# A two-helix binder on a thiamine pyrophosphate enzyme domain

The binder covers a mostly helical surface on the N-terminal TPP-binding domain of a bacterial thiamine pyrophosphate enzyme. Aromatic and methionine side chains line this patch, with β-strands at one end and an arginine along one edge. Since the structures here are models, every effect on binding should be read as a computed prediction rather than a measurement.

Target sequence: MSANKITGRSAFLALLKDEGITHLFGNPGTTELPIMDALSEHTDLNYLMSMQESLVVYMAEGYSRASGKLSACNVHVAPGLGNAMGAIYAAKFANTPIIITAGQQELGHGLTEPLLYDSLVPMAEPLVKWAVEVTRLQDLPRIVRRAAKIAMTPPMGPVFISLPGDILNEEDALELGSRTRIQTKVCPTEET

Starting binder, 64 residues: HSSKREIYEFMAKNIEKAEQQMLEEAQELEDDDDDDGENEELIEILLMAADGAYETLQEIREKL

This is the structural model for those sequences.
Amino acid sequence: MSANKITGRSAFLALLKDEGITHLFGNPGTTELPIMDALSEHTDLNYLMSMQESLVVYMAEGYSRASGKLSACNVHVAPGLGNAMGAIYAAKFANTPIIITAGQQELGHGLTEPLLYDSLVPMAEPLVKWAVEVTRLQDLPRIVRRAAKIAMTPPMGPVFISLPGDILNEEDALELGSRTRIQTKVCPTEET
Amino acid sequence: HSSKREIYEFMAKNIEKAEQQMLEEAQELEDDDDDDGENEELIEILLMAADGAYETLQEIREKL
């Protein structure tokens, strides 16, 4: 087989599933287009829509609070992250584990939107357990795994990942991690 | 420098709006419910999220 080439968008969804995430929240008009394209390859991931972009993070928080399970969401950097600050505060207050991702779409961004992006990320940092930006595709697996671990380590809470469109569109050979560790733990070493 | 009170008031206003919107959306799904299986999970999620928003709103208002 050729090298394992995968787009950043497909790798992101695969990594979420590998960490046990079954629910991804978004709004079709604002969820990053690369992620929407990749969802057709990941039909076992439940993509749940809010009718309003402003409610995406609130719904991810509600699911995780009700279920005790980690969820993820994707919003547009502006205005999505700004609208979500209340939900991020709620997740911090309630110790609710969620992964919040935001990135830029190339279409529809002017010079002022990059400036808003820089302002909104520092605003989110004091409300989350960890805030990070993916600057290289090769770092994506390590960042997603660490985000999931941080969110689920008590006291549980929200984690923010800045996930630029350039990363989502890039394609490369990636080592995504392995379900082999899980299978190794279920090996029959506990025979009676 | 936005004052601490101004920041909390801004957050409280946004949370209150989101709570109302989530309750309205849940009601619309209940009123238009021809497929109980598909809408019930979304309704439960919206109601739980609205409840969390309400609790957070009360906590923020105590800081005001």

The binder's first helix runs from target Y89 past Y58 to L55. Its second helix returns across target F25, M59 and Y63, passes R65, and ends near Y89 and F93. Each variant is compared with the parent sequence, meaning the best design so far, and every substitution is in the binder.

## The start of helix 1

I7F replaces an isoleucine that has no stable contact with the target. The substitution is predicted to improve binding, and it enters the parent sequence. The phenylalanine finds no lasting partner in this model either, so the contacts do not explain the gain.

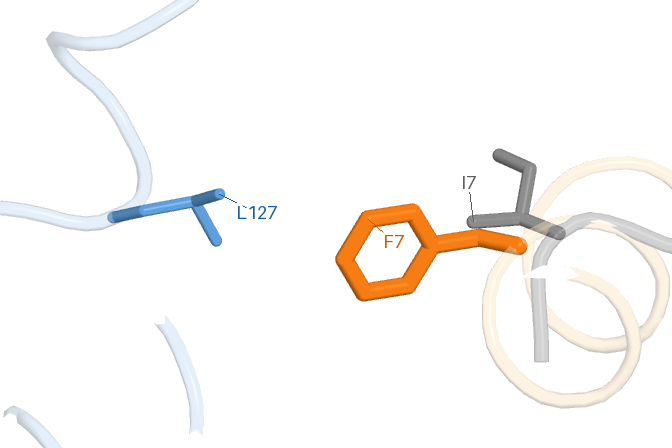
I7F near target L127, with the old side chain in gray, the new one in orange and the target in blue. Only one of the repeated predictions is pictured each time, with dashes for its possible hydrogen bonds; a bond that most other predictions lack is treated as absent in the text.

## The central face around target Y58 and M59

A18F, I45M and E59Y come together. In the parent, binder A18 lies against target Y58, I45 rests on target F25, M59 and Y63, and E59 hydrogen-bonds to target Y89 while touching F93. This variant is predicted to weaken binding greatly. It has no reliable placement on the target. A ring may be too large for the alanine's space, though any of the three changes could be responsible.

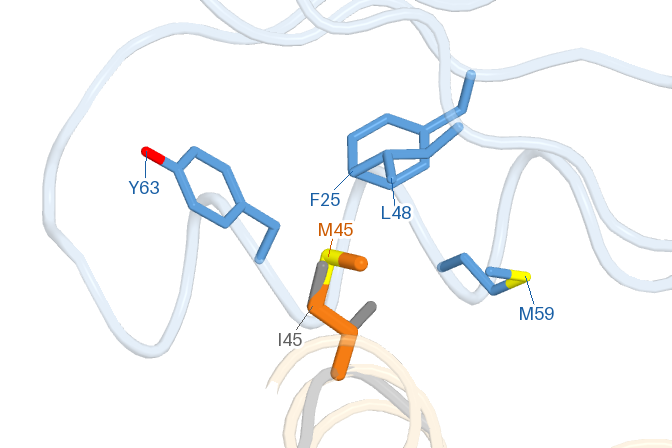
I45M overlaid on the parent pose, with target F25, L48, M59 and Y63.

A18M and T56F enlarge the alanine on target Y58 and a threonine on target Y89 and A90. Together they are predicted to destabilize the complex severely. Binder M18 reaches target L55 as well as Y58, and F56 keeps the threonine's partners, but binder M11 loses target M85 and G86. The added bulk may disturb how the helices sit, at a cost elsewhere.

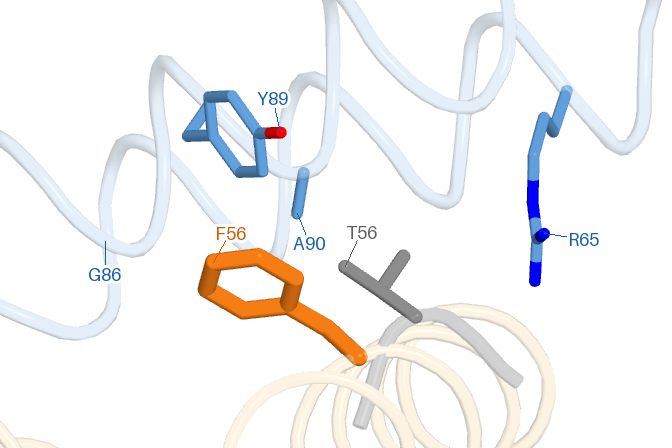
T56F among target R65, G86, Y89 and A90.

I15A shortens a side chain that meets target Y58 and G86, while K63N replaces a lysine that only grazes target Y89. The pair is predicted to impair binding. Binder A15 scarcely reaches target Y58, and new hydrogen bonds from binder N14 to that tyrosine and the backbone of target N83 do not make up the difference. Lost nonpolar packing is a plausible cause, although K63N may contribute.

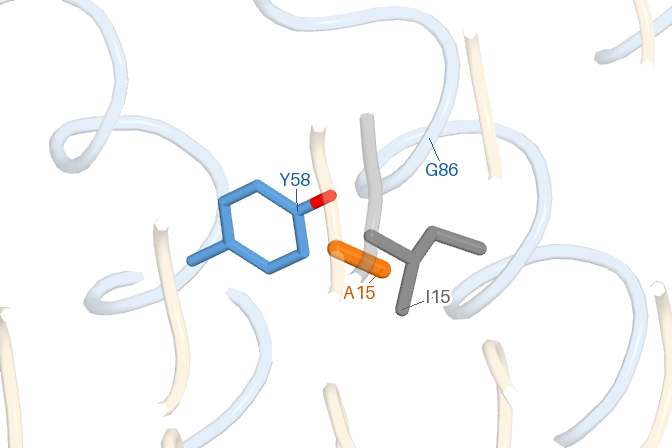
I15A beside target Y58 and G86.

N14R changes an asparagine in marginal contact with target Y58 and N83, and I45Y changes the isoleucine on target F25, M59 and Y63. The combination is predicted to weaken binding sharply, and no dependable bound arrangement emerges. Tyrosine may crowd the hollow that isoleucine fills, but its effect cannot be separated from the arginine's.

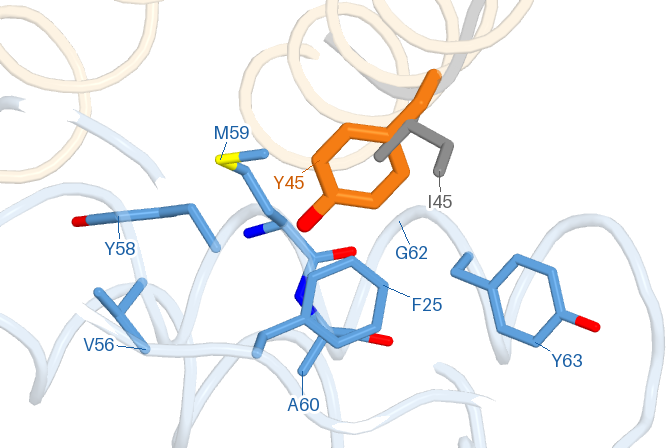
I45Y overlaid on the parent pose, with target residues including F25, M59, G62 and Y63.

I15M alone revisits the isoleucine on target Y58 and G86. Predicted binding is essentially unchanged, so the parent sequence keeps I15. Methionine holds on to target Y58 and exchanges G86 for A90, while binder F7, E25 and I60 pick up target Y89, M51 and F93, respectively. Either sizable nonpolar side chain seems adequate here, and extra contacts need not mean a better design.

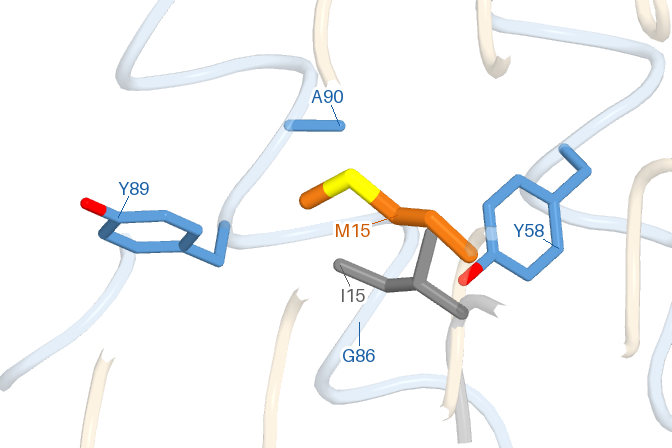
I15M with target Y58, G86, Y89 and A90.

M11F, L46I and A49Q involve both helices. Binder M11 lies on target M85, G86 and Y89, L46 touches target M59, and A49 brushes target Y58, M59 and G62. The set is predicted to impair binding heavily. With the binder's position uncertain, there are no new contacts to read. One possibility is that glutamine is too long and polar for a spot so close to the target helix.

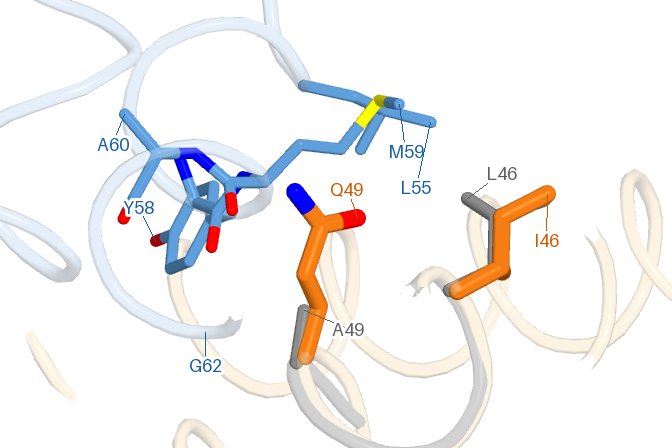
A49Q and L46I overlaid on the parent pose, with target L55, Y58, M59, A60 and G62.

## The flanks at target L55 and R65

F10R alters a residue with no regular target partner, Q21R a glutamine resting on target L55, and E55S a glutamate that forms a salt bridge with target R65. These substitutions are predicted to destabilize the complex greatly. The model cannot place the binder with confidence. All three make it more positive, which might be unwelcome near an arginine, but the cause remains unresolved.

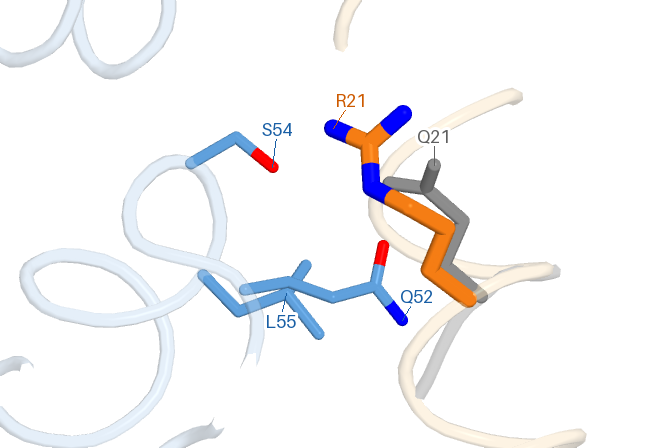
Q21R overlaid on the parent pose, near target Q52, S54 and L55.

## The inner face of helix 2

A53V enlarges an alanine that makes no consistent target contact, and I60L reshapes a side chain lying on target Y89. This variant is predicted to strengthen binding substantially, and both substitutions join F7 in the parent sequence.

Binder V53 now reaches target Y58, L60 rests on target F93, and the pose shifts. Binder F7 gains target Y89, M11 gains target A90, and M22 gains target M59, while helix 1 lets go of target M85 and G86. The helices appear to settle more snugly around the aromatic rings, though neither substitution can take the credit alone.

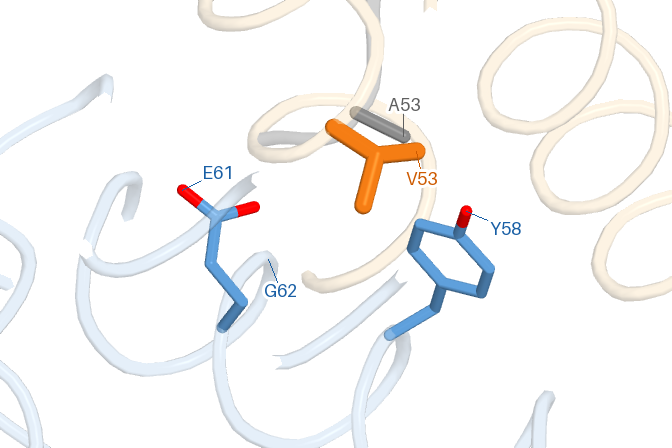
A53V with target Y58, E61 and G62, the earlier binder overlaid on the new pose.

M22I, I45V and M48L are all nonpolar exchanges. In the shifted pose, binder M22 covers target L55, Y58 and M59, I45 meets target H23, F25, L48 and Y63, and M48 touches target Y63 and S67. The trio is predicted to stabilize the complex and is carried forward. Binder I22 and V45 keep the same partners, and binder L48 stays on target Y63 while trading S67 for A66. Compact side chains may cover this surface with less crowding, and replacing flexible methionines may lower the cost of ordering them.

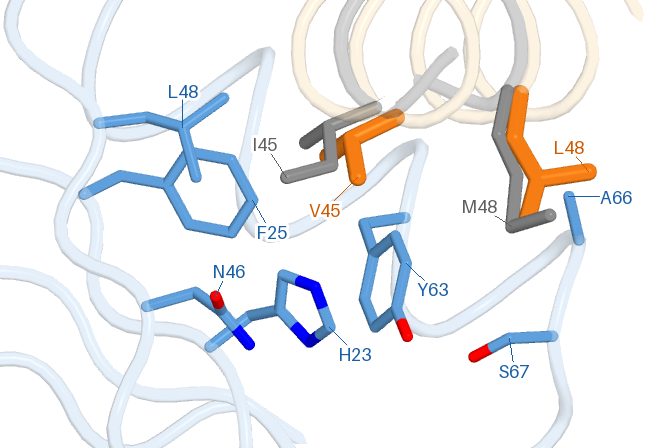
I45V and M48L with target H23, F25, N46, L48, Y63, A66 and S67.

## Around target R65, Y89 and L48

M11L replaces the methionine on target Y89, A90 and F93. With it come E55A and E59D, at glutamates that both form salt bridges with target R65, the latter also touching F93. Binding is predicted to stay about the same, and none is retained. Binder L11 contacts target G86 and Y89, A55 still leans on the arginine, and D59 keeps its salt bridge. One acidic partner may be enough for target R65.

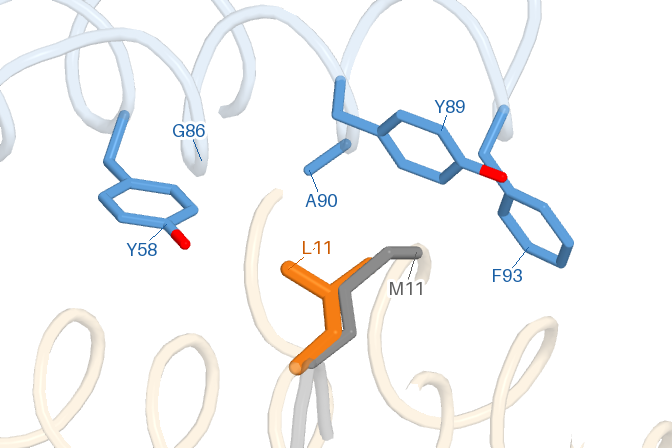
M11L among target Y58, G86, Y89, A90 and F93.

E55A next appears with E62K, pairing the glutamate on target R65 with one that has no persistent target contact. No appreciable change in binding is predicted, so the parent sequence stands. Binder A55 touches the arginine without a salt bridge, T56 loses its hydrogen bond to it, and K62 remains free. These polar links seem dispensable, perhaps because water competes for them.

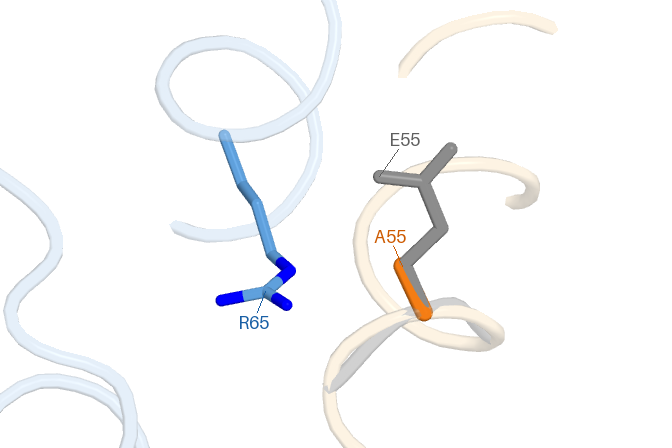
E55A next to target R65.

N14D puts a charge on a residue that skims target Y58, and L42N replaces a leucine lying against target L48. The predicted stability of the complex hardly moves, and neither is kept. Binder D14 packs against target Y58 and hydrogen-bonds to it, while N42 still meets target L48. The new bond may only repay the cost of stripping water from the carboxylate.

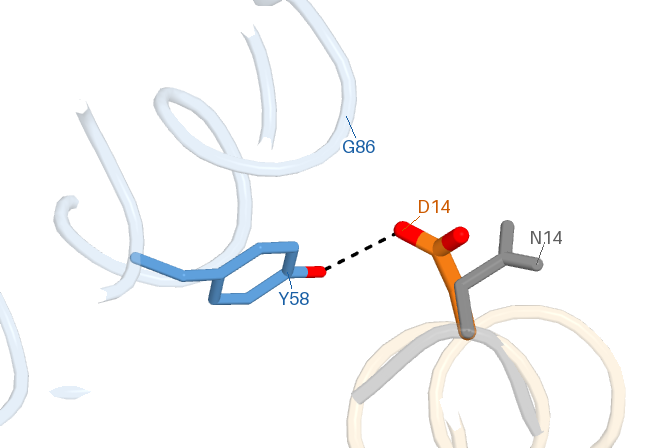
N14D beside target Y58 and G86.

M11L and L42N return alongside E41D. In the parent, binder M11 spans target Y89, A90 and F93, L42 touches target L48, and E41 has no settled partner. This variant is predicted to leave binding much as it was and is not adopted. Binder L11 retains only target Y89, N42 keeps target L48, and D41 stays unengaged. These positions apparently tolerate changes that roughly preserve size.

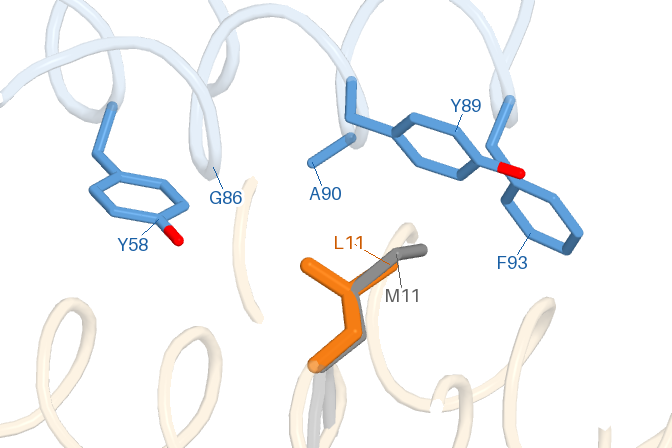
M11L with target Y58, G86, Y89, A90 and F93.

## The nonpolar track from target M59 to F93

F7V, A18G and L46V each trim a side chain: the phenylalanine on target Y89, the alanine on target Y58, and the leucine on target L48 and M59. The variant is predicted to weaken binding. Binder V7 loses its hold on the target, G18 only just reaches target Y58, and V46 keeps target M59 alone. Binder I15 also comes away from target Y58. Thinner packing probably contributes, and glycine may loosen the helix too.

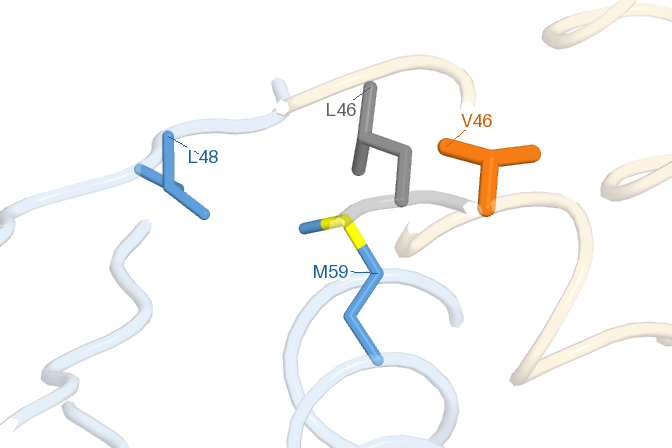
L46V near target L48 and M59.

K63E reverses the charge of a lysine that lies against target F93. Its predicted effect on binding is negligible, and the lysine stays. Glutamate touches the same ring, suggesting that the contact relies on the methylene groups both residues share and cares little about charge.

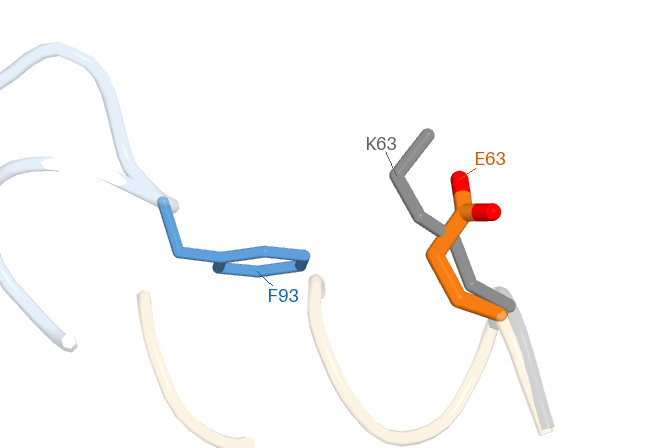
K63E against target F93.

L42G removes the side chain on target L48, G52M adds one where the binder skirts target E61, G62, R65 and A66, and L60F enlarges the leucine on target F93. Together they are predicted to impair binding severely, leaving no trustworthy model of the complex. Glycine probably lets the binder and target helices approach more closely than methionine would allow, although the other two substitutions may share the blame.

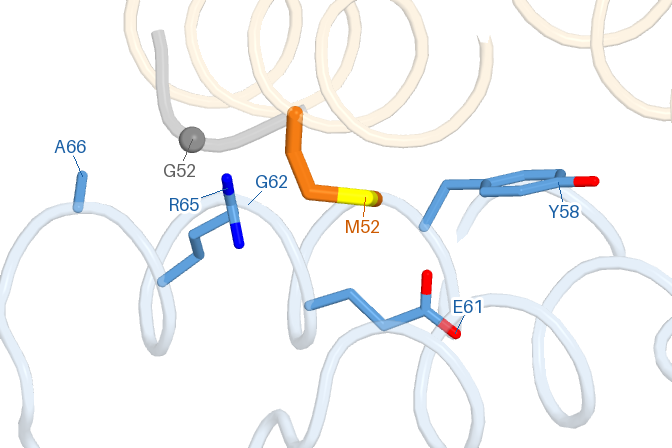
G52M overlaid on the parent pose, with target Y58, E61, G62, R65 and A66.

## The interface as a whole

The best design carries I7F, M22I, I45V, M48L, A53V and I60L. Its interface is modeled with confidence, and the substitutions together are predicted to strengthen binding greatly over the starting design.

Final binder: HSSKREFYEFMAKNIEKAEQQILEEAQELEDDDDDDGENEELIEVLLLAADGVYETLQELREKL

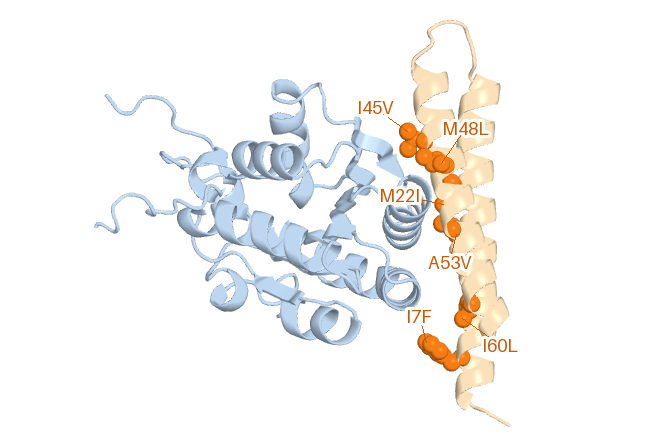
The final complex, with the target in pale blue, the binder in pale orange and side chains that differ from the start as orange spheres.

The predictions favor a continuous, closely fitted nonpolar face. At its center, binder I15, A18, I22 and V53 surround target Y58. Toward the strands, binder V45, L46, L48 and A49 cover the patch formed by target F25, L48, M59 and Y63, where compact aliphatic side chains do well. At the other end, an aromatic residue at binder position 7, methionine or leucine at 11, and leucine at 60 suit target Y89 and F93.

The polar margin looks more forgiving. The salt bridge from binder E55 to target R65 can go while position 59 remains acidic, and charge reversals at binder positions 62 and 63 make little predicted difference.

The predictions argue against bulk where the binder sits close to the target, at positions 18, 45, 49, 52 and 56, and against paring back the packing at 7, 15, 18 and 46. The combined shift toward positive charge at binder positions 10, 21 and 55 also fares poorly. These warnings come from variants with several substitutions, so they are firmer as patterns than as rules for single positions. Overall, the models favor modest adjustments of hydrophobic shape, with alanine kept at binder positions 18 and 49 and glycine at 52.